Interviewer: The target is allophanate hydrolase subunit 1 from Neobacillus bataviensis.

Target sequence: MTMIEIKSLGDVAIQVSFGNQINEEIQREIQRFITGLKKAKIKGIIEWVPAYCTVVIYYQPEVISYHVLEKILKSNLFCR

Starting minibinder: PPPPRARIFSFRAPLPPPEENGPPPLYPVLLKGGEVALFRVDKNRKIIEVTVDGRPAEVLESRVDADNWLSARIRVED

Designer: All structures and binding changes here are computed predictions, unconfirmed by measurement.

Interviewer: What does Leu26Phe do to the binder?

Designer: Leu26, in a loop, rests against the target's Ala40 and Ile42 and forms backbone hydrogen bonds with Lys41 and Lys43. The mutation is predicted to be deleterious. No reliable binding arrangement emerges, perhaps because a rigid ring fits poorly where the two backbones meet.

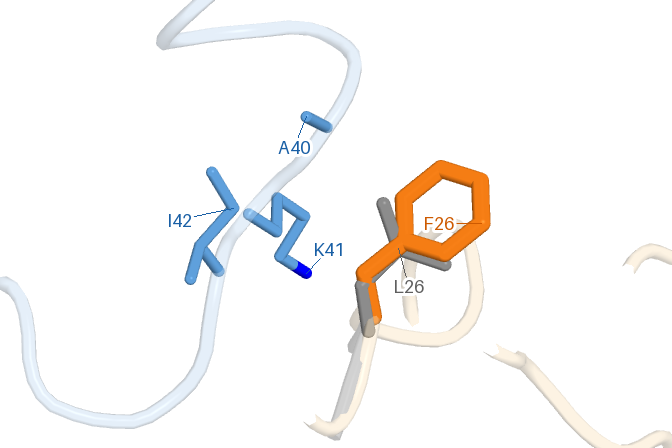
Leu26Phe beside target Ala40, Lys41 and Ile42, with the old side chain gray, the new one orange and target residues blue. In every panel, a dashed line is a polar contact in that particular model; the text follows the consensus of the predictions, so the two can differ.

Interviewer: And Leu26Arg, at the same spot?

Designer: Arginine replaces the leucine lying against target Ala40 and Ile42, and the predicted effect is negative. The binder's placement becomes uncertain. A positive charge probably suits neither these nonpolar residues nor the neighboring lysines.

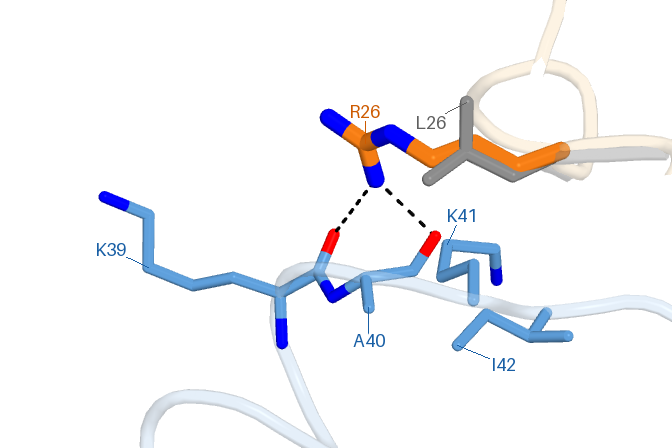
Leu26Arg with target Lys39, Ala40, Lys41 and Ile42.

Interviewer: What about Gly34Asp?

Designer: Gly34, in the binder's third strand, offers only a backbone hydrogen bond to the target's Lys71. The modelled interface improves, making this the best design so far. Aspartate keeps that bond while touching and hydrogen-bonding to target His67. A carboxylate plausibly suits this basic stretch of helix.

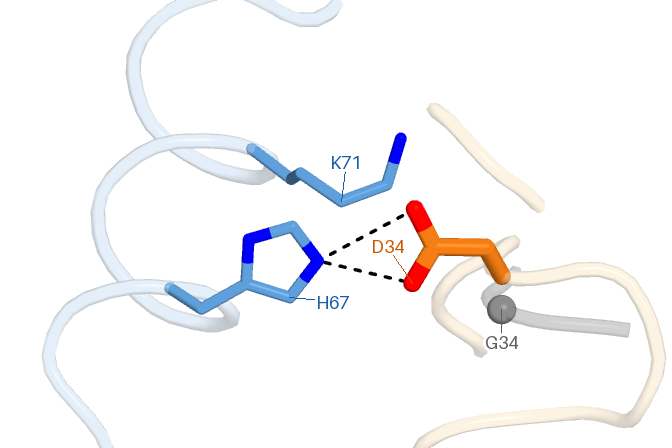
Gly34Asp with target His67 and Lys71.

Interviewer: With Asp34 in place, how does Leu26Val fare?

Designer: Leu26 still contacts target Ala40 and Ile42, and its backbone now bonds to Ala40 as well as Lys41 and Lys43. The mutant is predicted to bind much more weakly, with no dependable fit. Valine is shorter and branches next to the backbone, so it may lose reach and crowd those bonds.

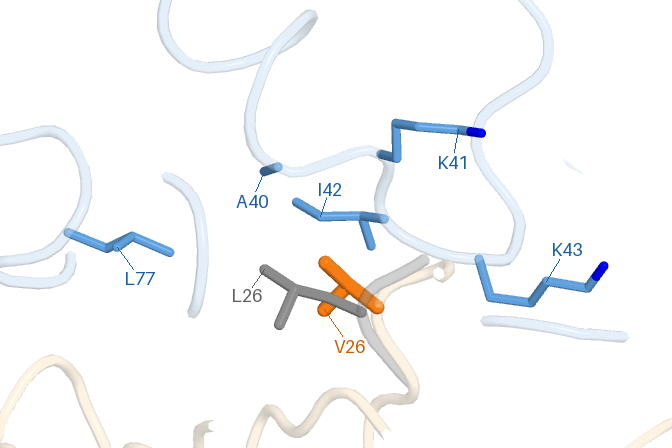
Leu26Val laid onto the earlier pose, with target Ala40, Lys41, Ile42, Lys43 and Leu77.

Interviewer: What happens with Asp34Tyr?

Designer: Asp34 engages target His67 and bonds through its backbone to Lys71. Tyrosine is predicted to diminish binding, and the complex is poorly defined. This site seems to prefer a small acid to a large neutral ring, so aspartate stays.

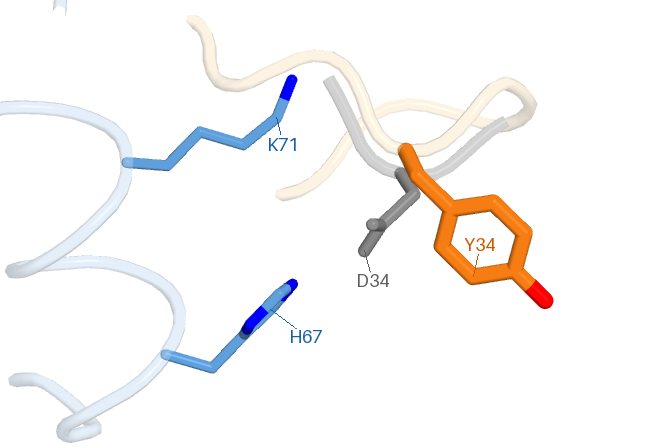
Asp34Tyr with target His67 and Lys71.

Interviewer: And Arg40Tyr?

Designer: The binder's Arg40, in the third strand, hydrogen-bonds to the backbone of target Lys39 and Ala40. The modelled interface deteriorates. The binder shifts, with Tyr40 touching target Leu77 and bonding to its backbone. Binder Leu26 gains contact with target Leu77 and Phe78, and binder Pro28 with Ile72, but Pro23 and Leu26 lose their bonds to target Lys41. The new packing apparently cannot replace those anchors.

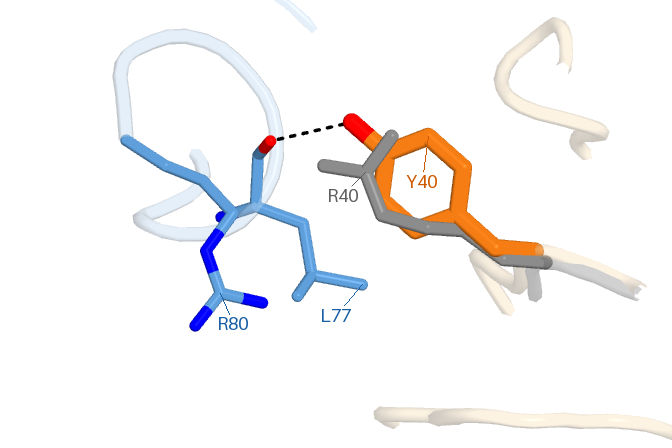
Arg40Tyr with target Leu77 and Arg80, the old binder laid onto the new pose.

Interviewer: How about Pro28Gly?

Designer: Pro28, in the binder's second strand, leans on the target's Ile64. The predicted effect is strongly negative, and no convincing complex forms. Glycine removes the nonpolar ring and loosens the backbone, and either could matter.

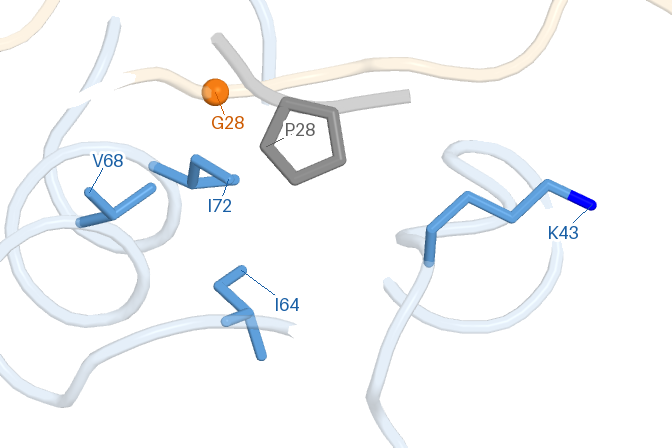
Pro28Gly with target Lys43, Ile64, Val68 and Ile72.

Interviewer: What does Leu26Ile give?

Designer: It rearranges the side chain nestled against target Ala40 and Ile42, and is predicted to be highly deleterious. The binder finds no clear position. Isoleucine matches leucine in size but branches early like valine, which suggests that shape matters more than greasiness alone.

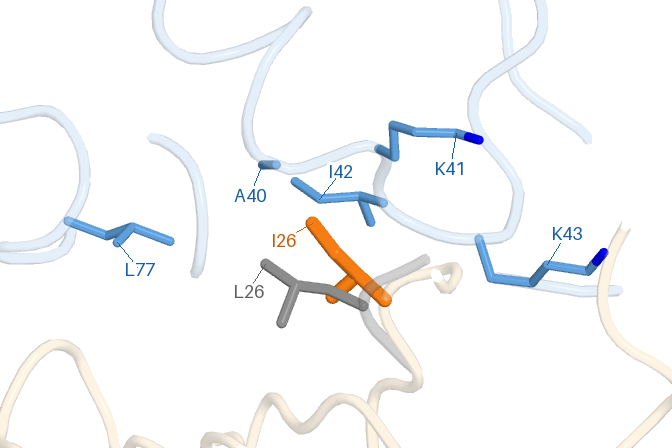
Leu26Ile laid onto the earlier pose, with target Ala40, Lys41, Ile42, Lys43 and Leu77.

Interviewer: And Leu38Phe?

Designer: Leu38, in the binder's third strand, meets Ile72 on the target's helix. The modelled interface deteriorates sharply, leaving no trustworthy arrangement. The ring may be too bulky for the space between strand and helix.

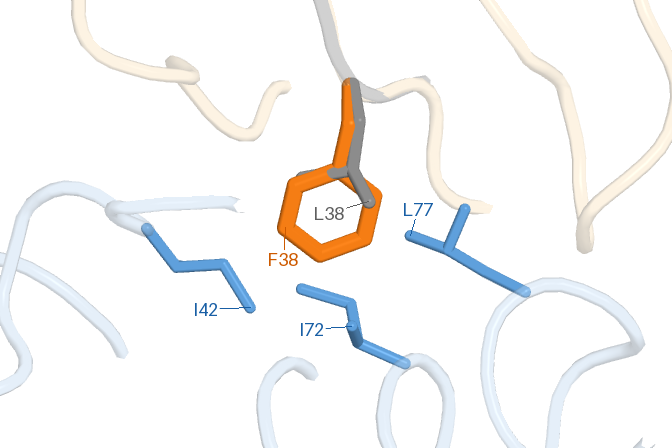
Leu38Phe laid onto the earlier pose, with target Ile42, Ile72 and Leu77.

Interviewer: What about Arg40Val?

Designer: This replaces the arginine that reaches the backbone of target Lys39 and Ala40. The mutant is predicted to bind more weakly, and its placement is unresolved. Valine's short side chain cannot donate hydrogen bonds, which likely explains the loss.

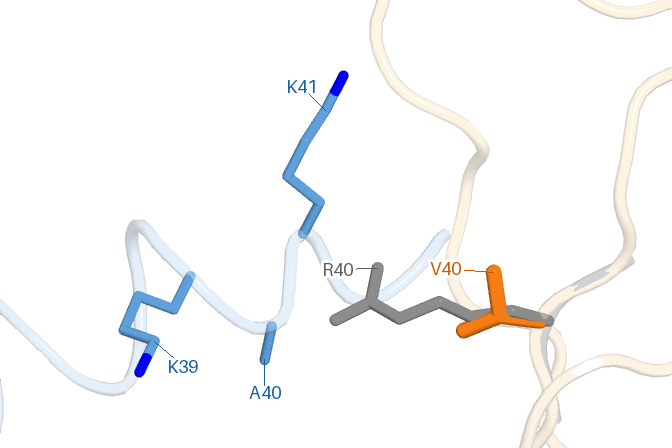
Arg40Val laid onto the earlier pose, with target Lys39, Ala40 and Lys41.

Interviewer: How does Arg55Tyr do?

Designer: Arg55, in the binder's fifth strand, has no lasting contact with the target. Tyrosine is predicted to boost binding, and this becomes the best design so far. It lies against target Asn76, while binder Asp53 trades its salt bridge with Lys71 for a backbone hydrogen bond with Asn76. The ring probably gives that target loop a surface to rest on.

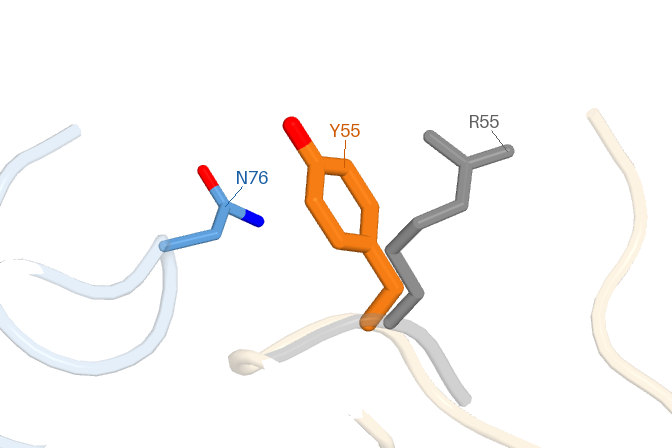
Arg55Tyr with target Asn76.

Interviewer: On that background, what does Leu38Val do?

Designer: It shortens the side chain touching target Ile72. The predicted effect is strongly negative, without a credible bound position. Valine may leave a gap where phenylalanine would crowd, so leucine's size and shape appear well matched.

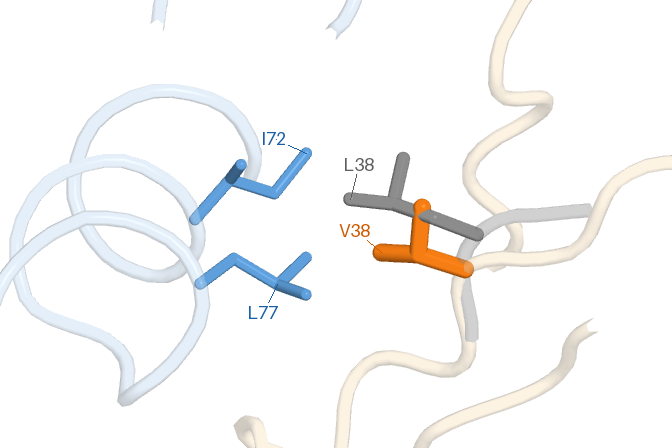
Leu38Val with target Ile72 and Leu77.

Interviewer: And Asn21Gln?

Designer: Asn21, in a binder loop, only grazes the target's Lys41. The mutation is predicted to be neutral and is not kept. Glutamine makes no persistent contact, so this position seems peripheral. Binder Asp53 also switches from target Asn76 back to Lys71, suggesting that this swap alone matters little.

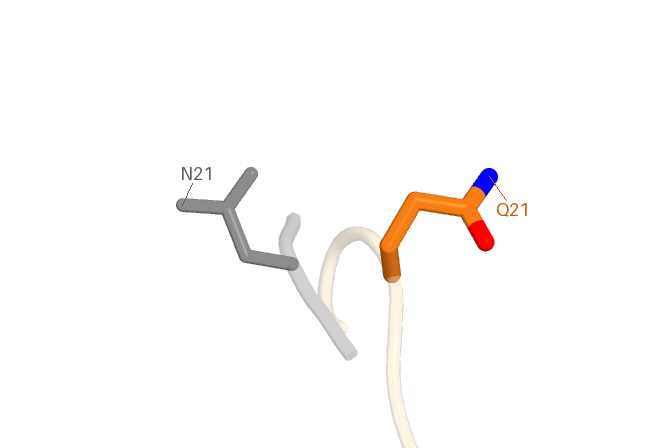
Asn21Gln, with no target residue close enough to be drawn.

Interviewer: What happens with Arg40Leu?

Designer: Again the arginine bonded to the backbone of target Lys39 and Ala40 is replaced. Leucine is predicted to diminish binding greatly, and no settled complex appears. Together with tyrosine and valine, it points to a need for a long hydrogen-bond donor.

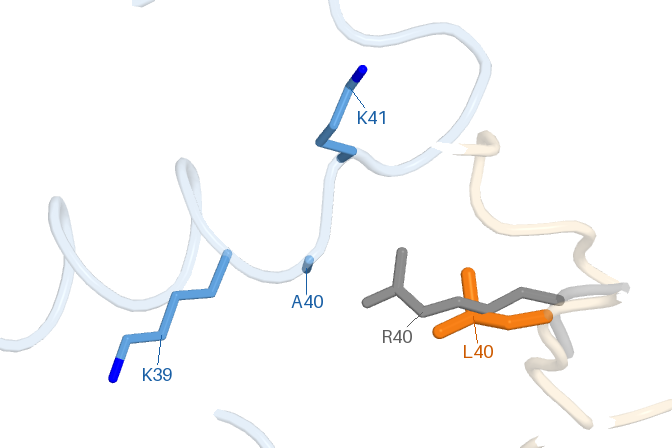
Arg40Leu laid onto the earlier pose, with target Lys39, Ala40 and Lys41.

Interviewer: How about Val36Gln?

Designer: Val36, in the binder's third strand, sits against target Val68, Lys71 and Ile72. The modelled interface deteriorates badly, and the docking is uncertain. Glutamine probably pushes a polar amide into a largely nonpolar patch, where it lacks partners.

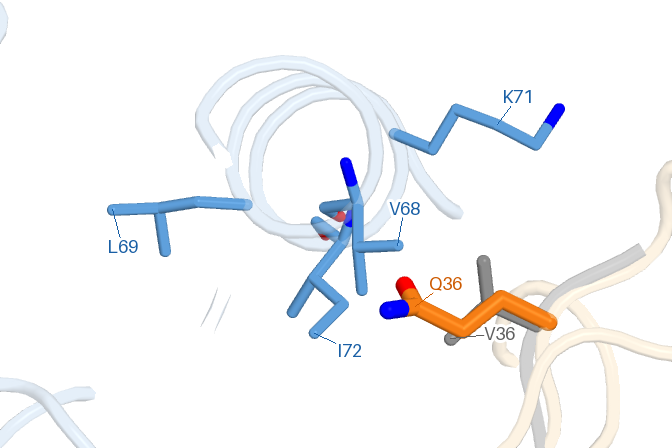
Val36Gln laid onto the earlier pose, with target Val68, Leu69, Lys71 and Ile72.

Interviewer: What does Leu26Val do now that the binder has Tyr55?

Designer: Leu26 here touches target Ala40 and Ile42 and pairs its backbone with Lys41 and Lys43. The mutant is once more predicted to bind far more weakly, with no reliable placement. Tyr55 apparently cannot compensate for a poor fit here.

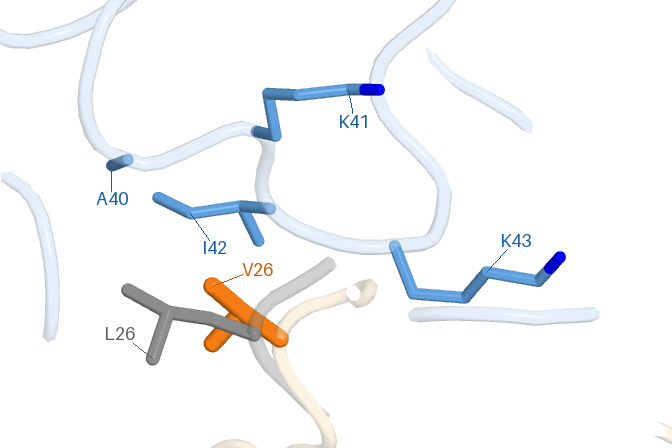
Leu26Val laid onto the earlier pose, with target Ala40, Lys41, Ile42 and Lys43.

Interviewer: And Tyr55Val?

Designer: Tyr55 rests on target Asn76. The change is predicted to be deleterious. Valine scarcely reaches that residue, and binder Asp53 gives up its bond with Asn76 for the Lys71 salt bridge. The smaller side chain likely offers too little surface.

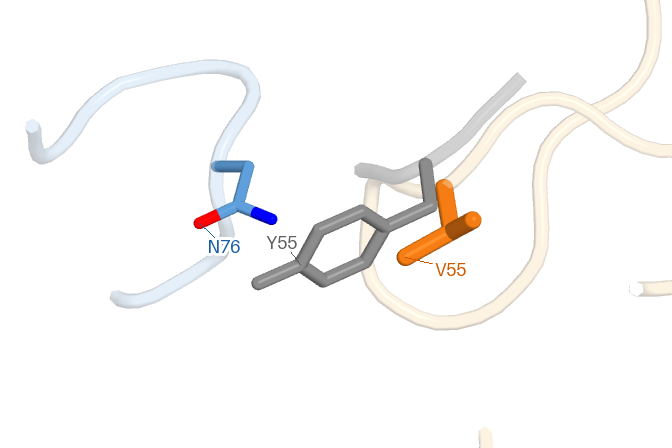
Tyr55Val with target Asn76.

Interviewer: What about Pro23Met?

Designer: Pro23, in a binder loop, touches the target's Lys41 and bonds to it through the backbone. Methionine is predicted to boost binding greatly, giving the best design so far. It keeps the hydrogen bond but not the packing, and binder Leu26 loses contact with target Ile42. These contacts do not explain the gain, though removing proline might let the loop settle more comfortably.

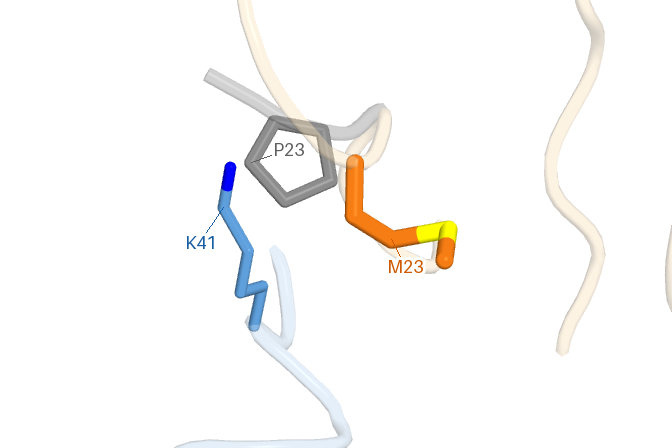
Pro23Met with target Lys41.

Interviewer: With Met23 included, how does Tyr55Ser fare?

Designer: It removes the ring lying against target Asn76, and the predicted effect is strongly negative. Serine only brushes Asn76. Binder Leu26 regains target Ile42, but Asp53 loses its bond to Asn76 and Asp34 its packing against Lys71. A hydroxyl alone seems no substitute for the ring.

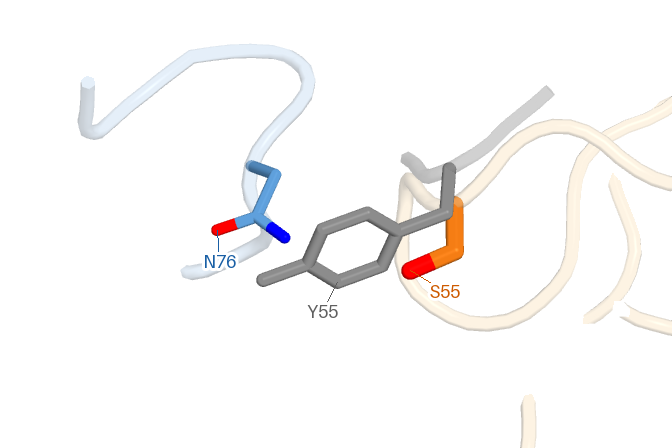
Tyr55Ser with target Asn76.

Interviewer: Which design is best overall?

Designer: The one carrying Pro23Met, Gly34Asp and Arg55Tyr. It is predicted to bind much more tightly than the starting design, with a confidently modelled interface in which Asp34 also forms a salt bridge with target Lys71.

Final sequence: PPPPRARIFSFRAPLPPPEENGMPPLYPVLLKGDEVALFRVDKNRKIIEVTVDGYPAEVLESRVDADNWLSARIRVED

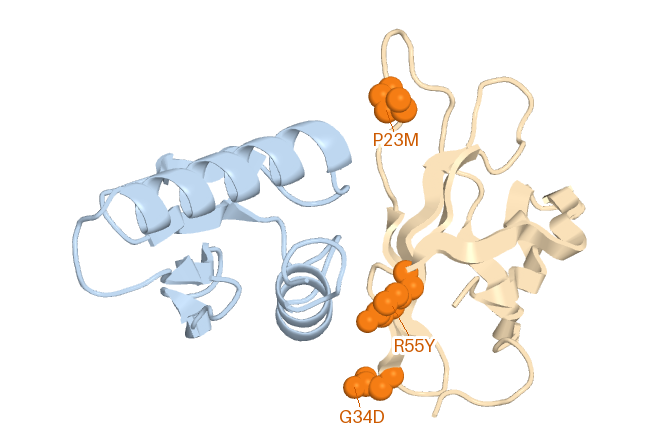
The whole final complex, with the target pale blue, the binder pale orange and side chains that differ from the start as orange spheres.

Interviewer: What does this target want from a binder?

Designer: The predictions favor a closely fitted nonpolar center, with binder Pro28 against target Ile64, Val36 against Val68 and Ile72, and Leu38 against Ile72. Binder Tyr27 and Leu30 also touch target Lys43 and Val68, but their importance is untested.

Along the target's Lys39 to Lys43 stretch, they favor backbone pairing through binder Leu26, a long donor at Arg40, and methionine over proline at 23. At the edges, they favor a small acid at binder position 34 for target His67 and Lys71, and tyrosine's broad ring at 55 for Asn76.

They disfavor early branching, rings or positive charge at binder position 26, glycine at 28, a bulky ring at 34, a polar amide at 36, resizing Leu38, replacing Arg40 with hydrophobic or aromatic residues, and shrinking Tyr55.